The starting design was a nanobody modelled against a bacterial Tudor domain-containing protein, with all three CDR loops and part of its framework resting on the target's strands and adjoining loops.

Target sequence: MPNVGDRVLAQWPQEKNWWYPGVIVTEGGGMCEVQFDDGDRATLKTDQARPLAISIGDRVYCRWKGGGAYYPGKIANVVGAAIWVDYDDGDHEVTSIGLIRVNVNEQ

Starting nanobody: QVQLQESGGGLVQPGGSLRLSCAASGSDFIFDIMGWYRQDPGKGRELVALITSGGSTRYAGSVKGRFTISRDNAKNTVYLEMSSLKPEDTAVYYCNAIREVTGYGIEHFWGQGTQVTVSS

Modelled complex:
């Protein structure tokens, strides 16, 4: 059951295969409202959000240097909100967990 | 105000060794990640080594086996011990420190850089 204040990965309503980081801001009646890290907000069914749990080796898509485009990579380490991302093209960086998204079909 | 101060750079012959230090001042917290980057003329800044507050490390492939990163959390200091130095290690070496600011935000701090020159 999601609680207010929980860090989540949540589905953006128009992008059913892509889940983005956010925080639960209200909940009840099988629904929750998520404030996404990018500033957007949406009301979702509770099964459209899950705990933000990122581990070494996880497949992610991350905004290189905070830019507008997402690139495929893998998590090499997690320290609080800081993540180490090894991109598939050989680039790497330490960046914010708020800059990722995950594909539901690759879970 | 957080300030990072590098020391230990200089001129060294190929095959030689140097030890870089970077002390953080102006903070009452332990950084989540500390590390070293380098930049030489005509290239972008590249990662050399990282170390977490818990001691996990990562190295660039070009320095693995030759460089060792360590930190002293009590002194808020990170070290880079460089051995078997090569002319291609010539660069300005920058200290980097990272902390979590919010549940998803991070803040980078950078030193002014210290020159390492390996004579060829």
């Amino acid at each position: 059951m999601p609680n207010v204040g929980d860090r989540v990965l949540a589905q953006w309503p128009q992008e059913k295969n892509w889940w983005y980081p956010g925080v639960i801001v209200t909940e009840g009646g099988g629904m929750c409202e998520v404030q996404f890290d990018d500033g957007d907000r949406a009301t979702l069914k509770t099964d459209q959000a899950r705990p933000l749990a990122i581990s070494i080796g996880d497949r992610v898509y991350c905004r290189w240097k905070g830019g507008g485009a997402y690139y495929p990579g893998k998590i090499a380490n997690v320290v609080g909100a800081a993540i180490w991302v090894d991109y598939d093209d050989g680039d790497h960086e330490v960046t914010s967990i708020g800059l990722i998204r995950v594909n539901v079909n690759e879970q | 105000q957080v300030q990072l101060q590098e020391s230990g750079g200089g001129l060294v012959q190929p095959g030689g060794s140097l030890r870089l230090s970077c002390a953080a001042s102006g903070s009452d917290f332990i950084f989540d990640i500390m590390g070293w980057y380098r930049q030489d003329p005509g290239k972008g800044r590249e990662l050399v080594a990282l170390i977490t507050s818990g001691g996990s490390t990562r190295y660039a492939g070009s320095v693995k086996g030759r460089f060792t990163i360590s930190r002293d959390n009590a002194k808020n200091t990170v070290y880079l011990e460089m051995s078997s130095l090569k002319p291609e290690d010539t660069a300005v070496y920058y200290c980097n420190a990272i902390r979590e600011v919010t549940g998803y935000g991070i803040e980078h701090f950078w030193g002014q850089g210290t020159q390492v020159t390996v004579s060829s």

Residues are numbered sequentially along each chain, not by an antibody scheme. The binder's Ile33, Leu50, Thr52 and Arg58 gathered around target Trp84, while framework Leu47 lay against target His92. In CDR3, Ile98 met target Val94, Glu100 and Ile106 met target Ala81, and Tyr104 reached target Arg7 and Asp37.

All structures and outcomes here are computed predictions, untested by experiment. Each round mutated the incumbent, meaning the best design so far, and was judged against it.

## Round 1: Asp32Glu + Ser56Thr + Arg58Thr + Thr102Ile

Arg58 had packed against target Trp84 and formed a salt bridge with target Asp86. The other residues only grazed the target: Asp32 at Val79, Ser56 at Asn77 and Trp84, and Thr102 at Ala81. The call for this set was that predicted binding went down, so the incumbent stayed. The variant could not be placed reliably, and no single mutation could be blamed.

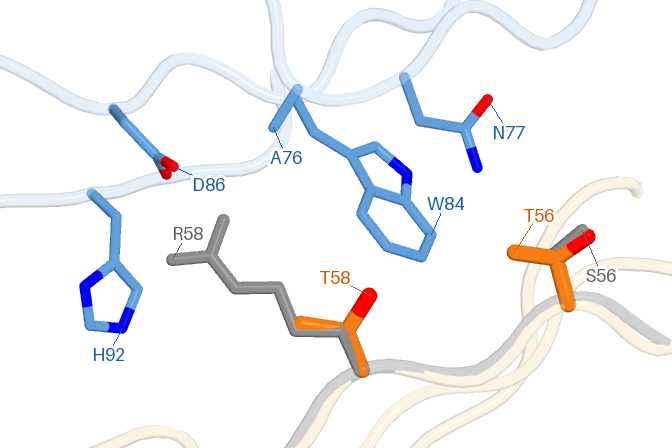
Arg58Thr and Ser56Thr are laid onto the earlier pose near target Asn77, Trp84 and Asp86, with old side chains gray, new ones orange and target residues blue. These views use one predicted model apiece and draw its polar contacts as dashes; the text follows the consensus of the predictions, so the two can differ.

## Round 2: Leu50Phe + Ser56Arg + Tyr104Ser + Ile106Phe

Leu50 had rested on target Trp84, which Ser56 brushed. Tyr104 had contacted target Arg7, Asp37 and Ser96, and Ile106 had covered target Ala81, Ala82, Thr95 and Ser96. Carrying these mutations, the binder was predicted to bind less well than the incumbent and was set aside. Its pose was uncertain, perhaps because several packing residues had changed size at once.

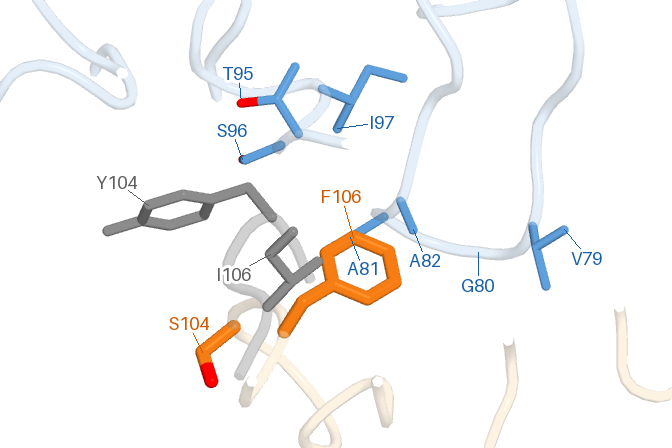
Ile106Phe and Tyr104Ser are laid onto the earlier pose beside target Ala81, Ala82, Thr95 and Ser96.

## Round 3: Tyr104Leu

This mutation changed only the tyrosine that lay against target Arg7 and Asp37 and made a backbone hydrogen bond to target Ser96. Given Tyr104Leu, the binder was expected to bind worse, and the starting design remained. No dependable pose emerged. Leucine lacks tyrosine's flat ring and hydroxyl, which may suit this charged patch.

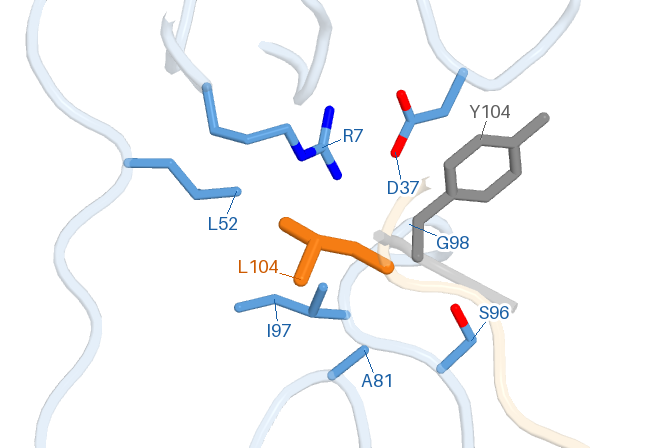
Tyr104Leu is shown with target Arg7, Asp37 and Ser96.

## Round 4: Asp28Thr + Arg58Asn + Gly103Pro + Gly105Gln

Asp28 had no lasting contact, whereas Arg58 engaged target Trp84 and Asp86. Gly103 skimmed target Arg7, Ala81 and Ile97, and Gly105 skimmed target Ala81 and Ser96. The computed call was that binding went up, and all four mutations were carried forward.

Asn58 still packed against target Trp84, without the salt bridge. Thr28 made no steady contact, and Pro103 and Gln105 touched as lightly as the glycines had. Their neighbours shifted, however. Tyr104 traded its backbone hydrogen bond with target Ser96 for one with the backbone of target Gly98. Ile106 gained a backbone bond to target Ser96 and packing against target Val94, while Thr52 left target Trp84. Replacing flexible glycines may have steadied CDR3, although no mutation's share was isolated.

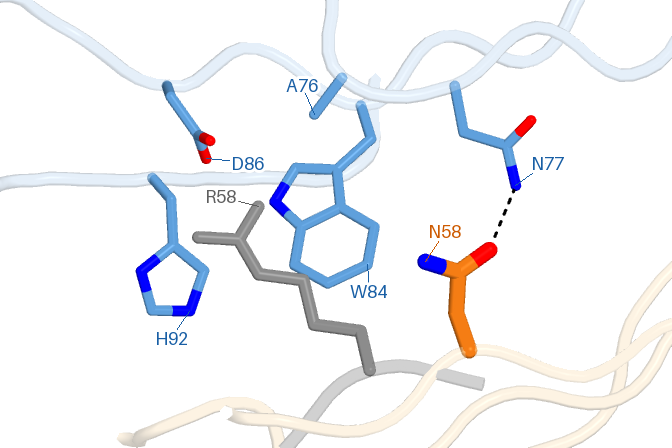
Arg58Asn is shown with target Asn77, Trp84 and Asp86.

## Round 5: Asn58Gln

The newly installed Asn58, lying against target Trp84, was lengthened by one carbon. Carrying Asn58Gln, the binder was impaired in modelled binding, so asparagine stayed. Gln58 packed against and hydrogen-bonded to target Asn77 instead. The new bond apparently did not make up for leaving the tryptophan.

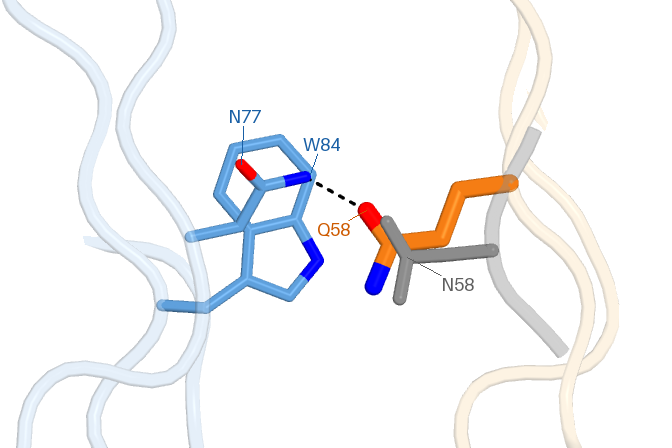
Asn58Gln is shown with target Asn77 and Trp84.

## Round 6: Asn58Ser

The same asparagine beside target Trp84 was shortened to serine. Given Asn58Ser, the binder was predicted to bind worse, and the incumbent held. Ser58 still touched the tryptophan, so the contacts did not explain the loss.

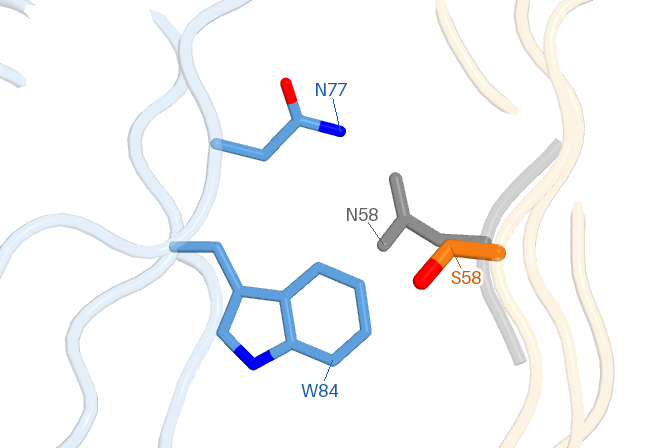
Asn58Ser is shown beside target Asn77 and Trp84.

## Round 7: Ile98Asn

Ile98 of CDR3, which rested on target Val94, became a polar residue of similar size. The call for Ile98Asn was a steep fall in predicted binding, and it was dropped. The variant had no trustworthy pose. An amide probably made a poor partner for the nonpolar valine.

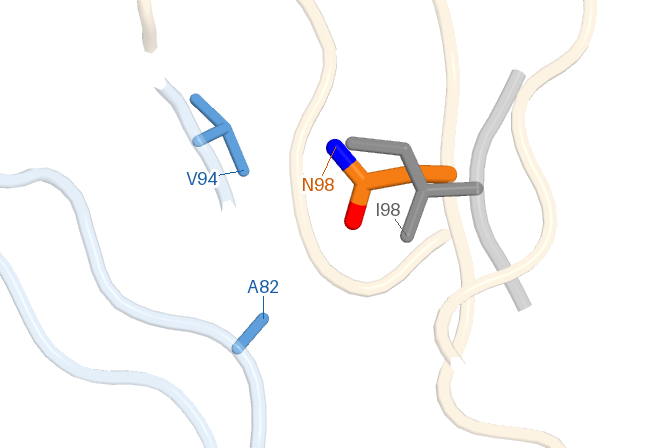
Ile98Asn is shown with target Ala82 and Val94.

## Round 8: Asn58Leu

Here the asparagine against target Trp84 became a hydrophobic residue of similar shape. With Asn58Leu, the binder was severely impaired in predicted binding, and the incumbent stayed. No pose could be assigned with confidence. Taken with glutamine and serine, leucine suggested that both length and polarity mattered at this position.

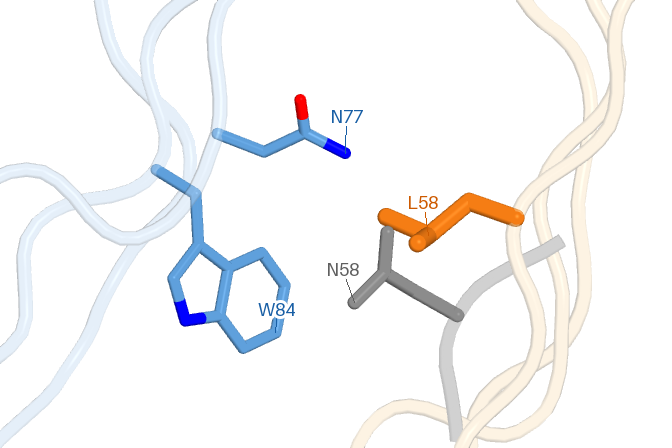
Asn58Leu is shown near target Asn77 and Trp84.

## Round 9: Tyr104Lys

In the incumbent, Tyr104 lay against target Asp37, and its backbone bonded to that of target Gly98. Given lysine there, the binder was expected to bind far worse, so tyrosine was kept. The variant's placement was unresolved. A positive charge near an aspartate might look attractive, but it seemingly could not replace the ring's packing.

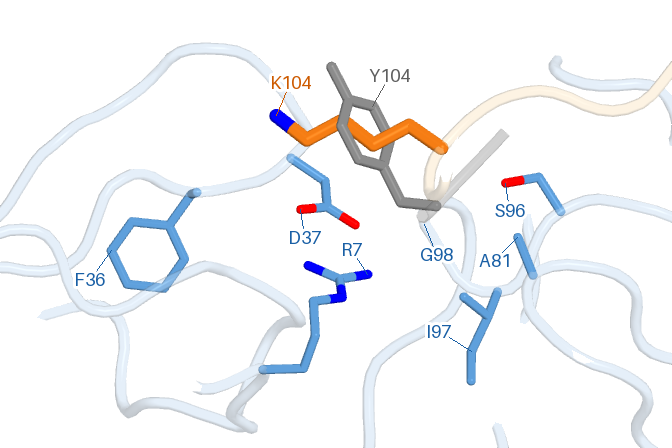
Tyr104Lys is shown with target Arg7, Asp37 and Gly98.

## Round 10: His108Gln

His108 of CDR3 had packed against target Val94 and hydrogen-bonded to its backbone. The call for His108Gln was a large rise in predicted binding, making this the incumbent. Gln108 kept the hydrogen bond without the packing, and the binder's framework Tyr37 gained a hydrogen bond to target Trp84. The flexible amide may have satisfied the target backbone while letting the framework settle more favorably.

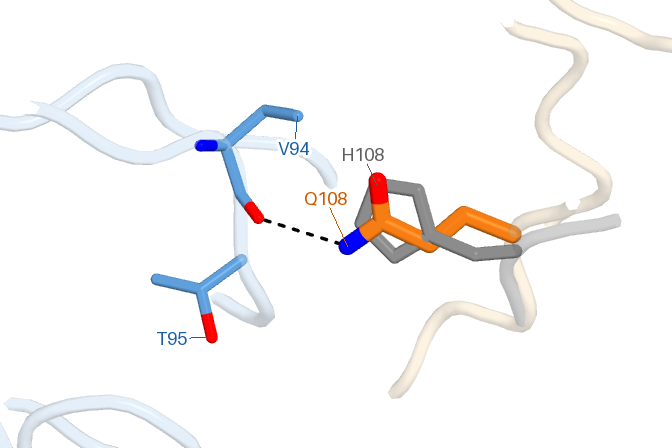
His108Gln is shown with target Val94 and Thr95.

## Round 11: Ile33Phe + Ile98Ser + Pro103Trp + Gln108Met

Ile33 now contacted target Val79 and Trp84, and Ile98 contacted target Trp84 and Val94. Pro103 grazed target Arg7, Ala81 and Ile97, while Gln108 bonded to the backbone of target Val94. Carrying this set, the binder fell far below the incumbent in computed binding and was discarded. No reliable pose was found. Losing hydrophobic packing and a hydrogen-bonding side chain could both have contributed, as could the added bulk.

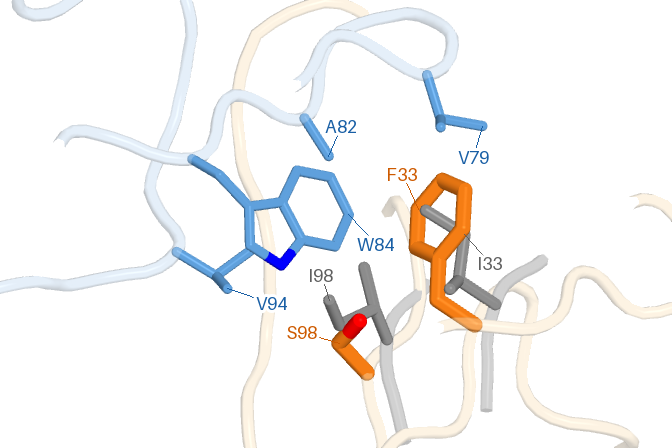
Ile33Phe and Ile98Ser are shown with target Val79, Ala82, Trp84 and Val94.

## Round 12: Pro103Val

Pro103 made only glancing contact with target Arg7, Ala81 and Ile97. Given Pro103Val, the binder was predicted to bind about the same, and proline stayed. Val103 packed against target Arg7 without evident benefit, and its tolerance suggested that the proline ring itself was not essential.

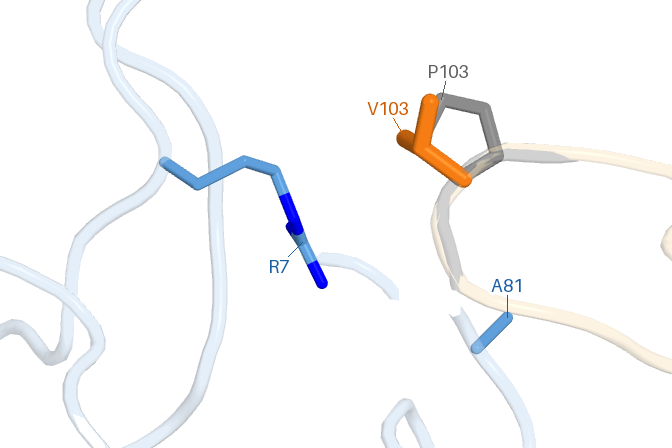
Pro103Val is shown with target Arg7 and Ala81.

## Round 13: Thr102Ser

This mutation removed a methyl group from a residue that just brushed target Ala81. The call for Thr102Ser was that modelled binding rose, and it joined the incumbent. Ser102 touched the same alanine just as lightly, leaving the gain unexplained by contacts.

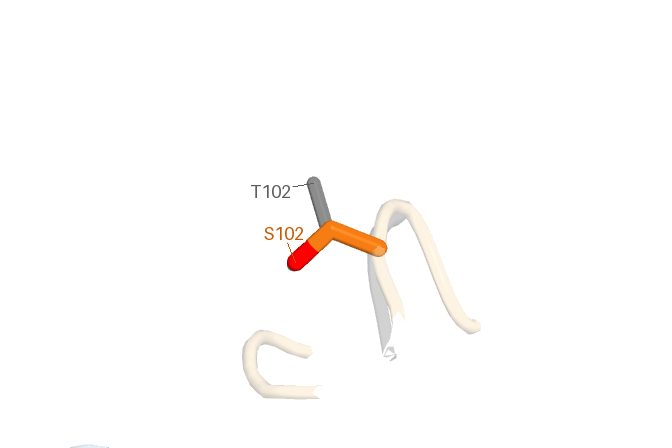
Thr102Ser is shown with no target residue close enough to be drawn.

## Round 14: Gln108Met

Gln108, hydrogen-bonded to the backbone of target Val94, was now changed alone. Carrying methionine, the binder was weaker in predicted binding than the incumbent, which was retained. Met108 packed against the valine but lost the bond. Since histidine had also packed there and glutamine outdid both, hydrogen bonding without that packing seemed the best fit.

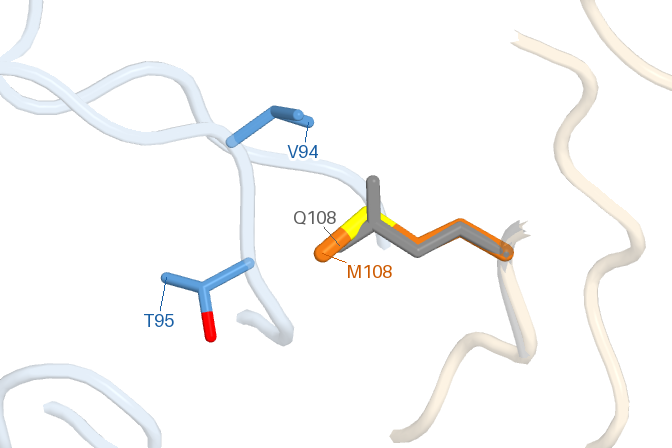
Gln108Met is shown beside target Val94 and Thr95.

## Round 15: Tyr104Met

Tyr104 still rested on target Asp37, with its backbone bonded to target Gly98. Given Tyr104Met, the binder was expected to bind far worse, and the mutation was rejected.

Met104 touched target Asp37, Asp38, Gly98 and Leu99. It and Gln105 made backbone hydrogen bonds to target Ser96, while Pro103 took up target Asp37 and Gly98. However, Ile33 and Leu47 lost target Trp84, and Ile106 lost target Ala81. The loop appeared to have gained local contacts at the expense of the hydrophobic center.

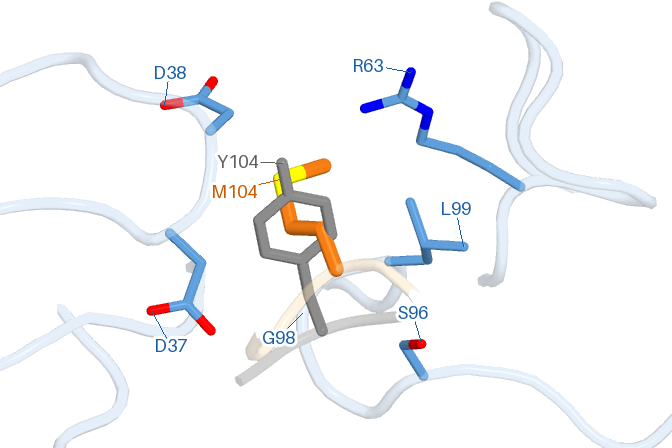
Tyr104Met is shown with the old binder laid onto the new pose, near target Asp37, Asp38, Ser96, Gly98 and Leu99.

## Round 16: Ile98Leu

Ile98, which in this incumbent lay against target Ala82, was exchanged for its isomer. The call for Ile98Leu was a sharp drop in predicted binding, so isoleucine stayed. Leu98 met the same alanine, and the contacts offered no explanation. With asparagine also disfavored, isoleucine's particular branching may have mattered alongside its hydrophobicity.

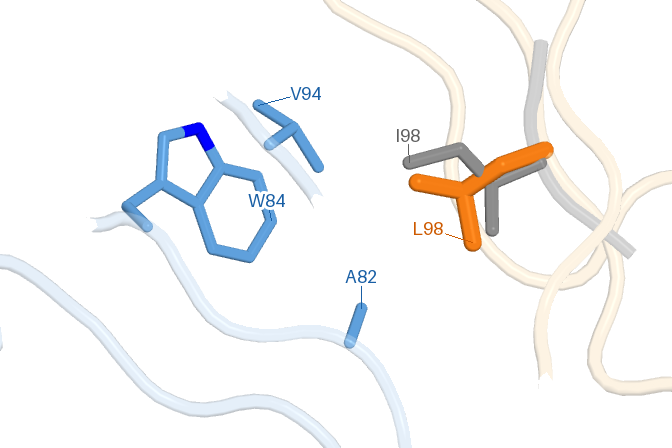
Ile98Leu is shown with target Ala82, Trp84 and Val94.

## Round 17: Ile33His

Ile33 of CDR1 had spanned target Val79 and Trp84. Carrying Ile33His, the binder was impaired in computed binding, and the incumbent stood. His33 kept the valine but lost the tryptophan, while Glu100 gained contact with target Gly80. A polar ring probably fitted this hydrophobic patch less well.

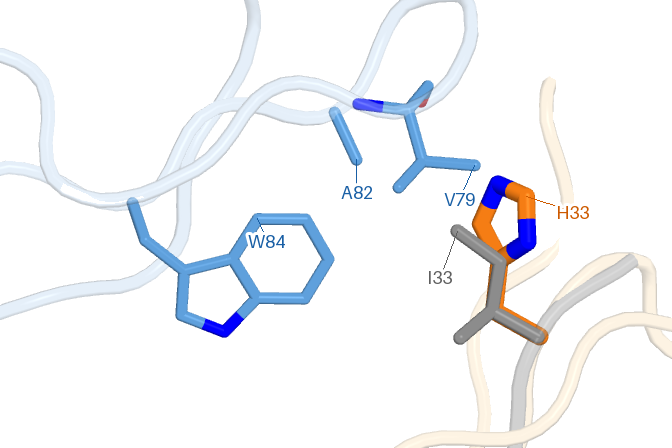
Ile33His is shown with target Val79, Ala82 and Trp84.

## The resulting design

The best design came from round 13 and carried Asp28Thr + Arg58Asn + Thr102Ser + Gly103Pro + Gly105Gln + His108Gln. It was predicted to bind far better than the start, with a confidently modelled interface.

Final nanobody: QVQLQESGGGLVQPGGSLRLSCAASGSTFIFDIMGWYRQDPGKGRELVALITSGGSTNYAGSVKGRFTISRDNAKNTVYLEMSSLKPEDTAVYYCNAIREVSPYQIEQFWGQGTQVTVSS

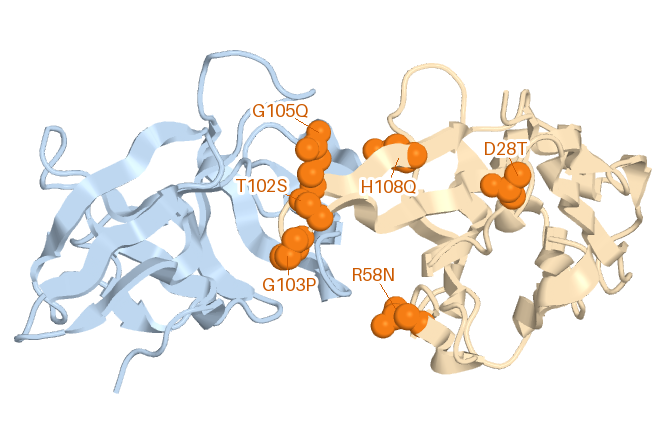
The whole final complex is shown with the target pale blue, the binder pale orange and the side chains that differ from the start as orange spheres.

The predictions favored a binder that surrounded target Trp84 with aliphatic side chains, here Ile33, Leu47 and Leu50, and offered it a hydrogen bond from Tyr37. In CDR3, they favored isoleucine at 98, tyrosine at 104 against target Asp37, and glutamine at 108 for the backbone of target Val94. Ile106, never mutated alone, covered target Ala81, Ala82, Thr95 and Ser96. Hydrogen bonds involving backbone also tied the binder's Arg45, Glu100, Tyr104 and Ile106 to the target's His92, Ala81, Gly98 and Ser96, respectively.

At the binder's margins, the models preferred asparagine at 58 to glutamine, serine and especially leucine. They favored serine over threonine at 102 and accepted proline or valine at 103. The changes to avoid, by these predictions, were removing the aromatic ring at 104, replacing Ile98 even with leucine, putting histidine at 33, and giving up the hydrogen-bonding amide at 108.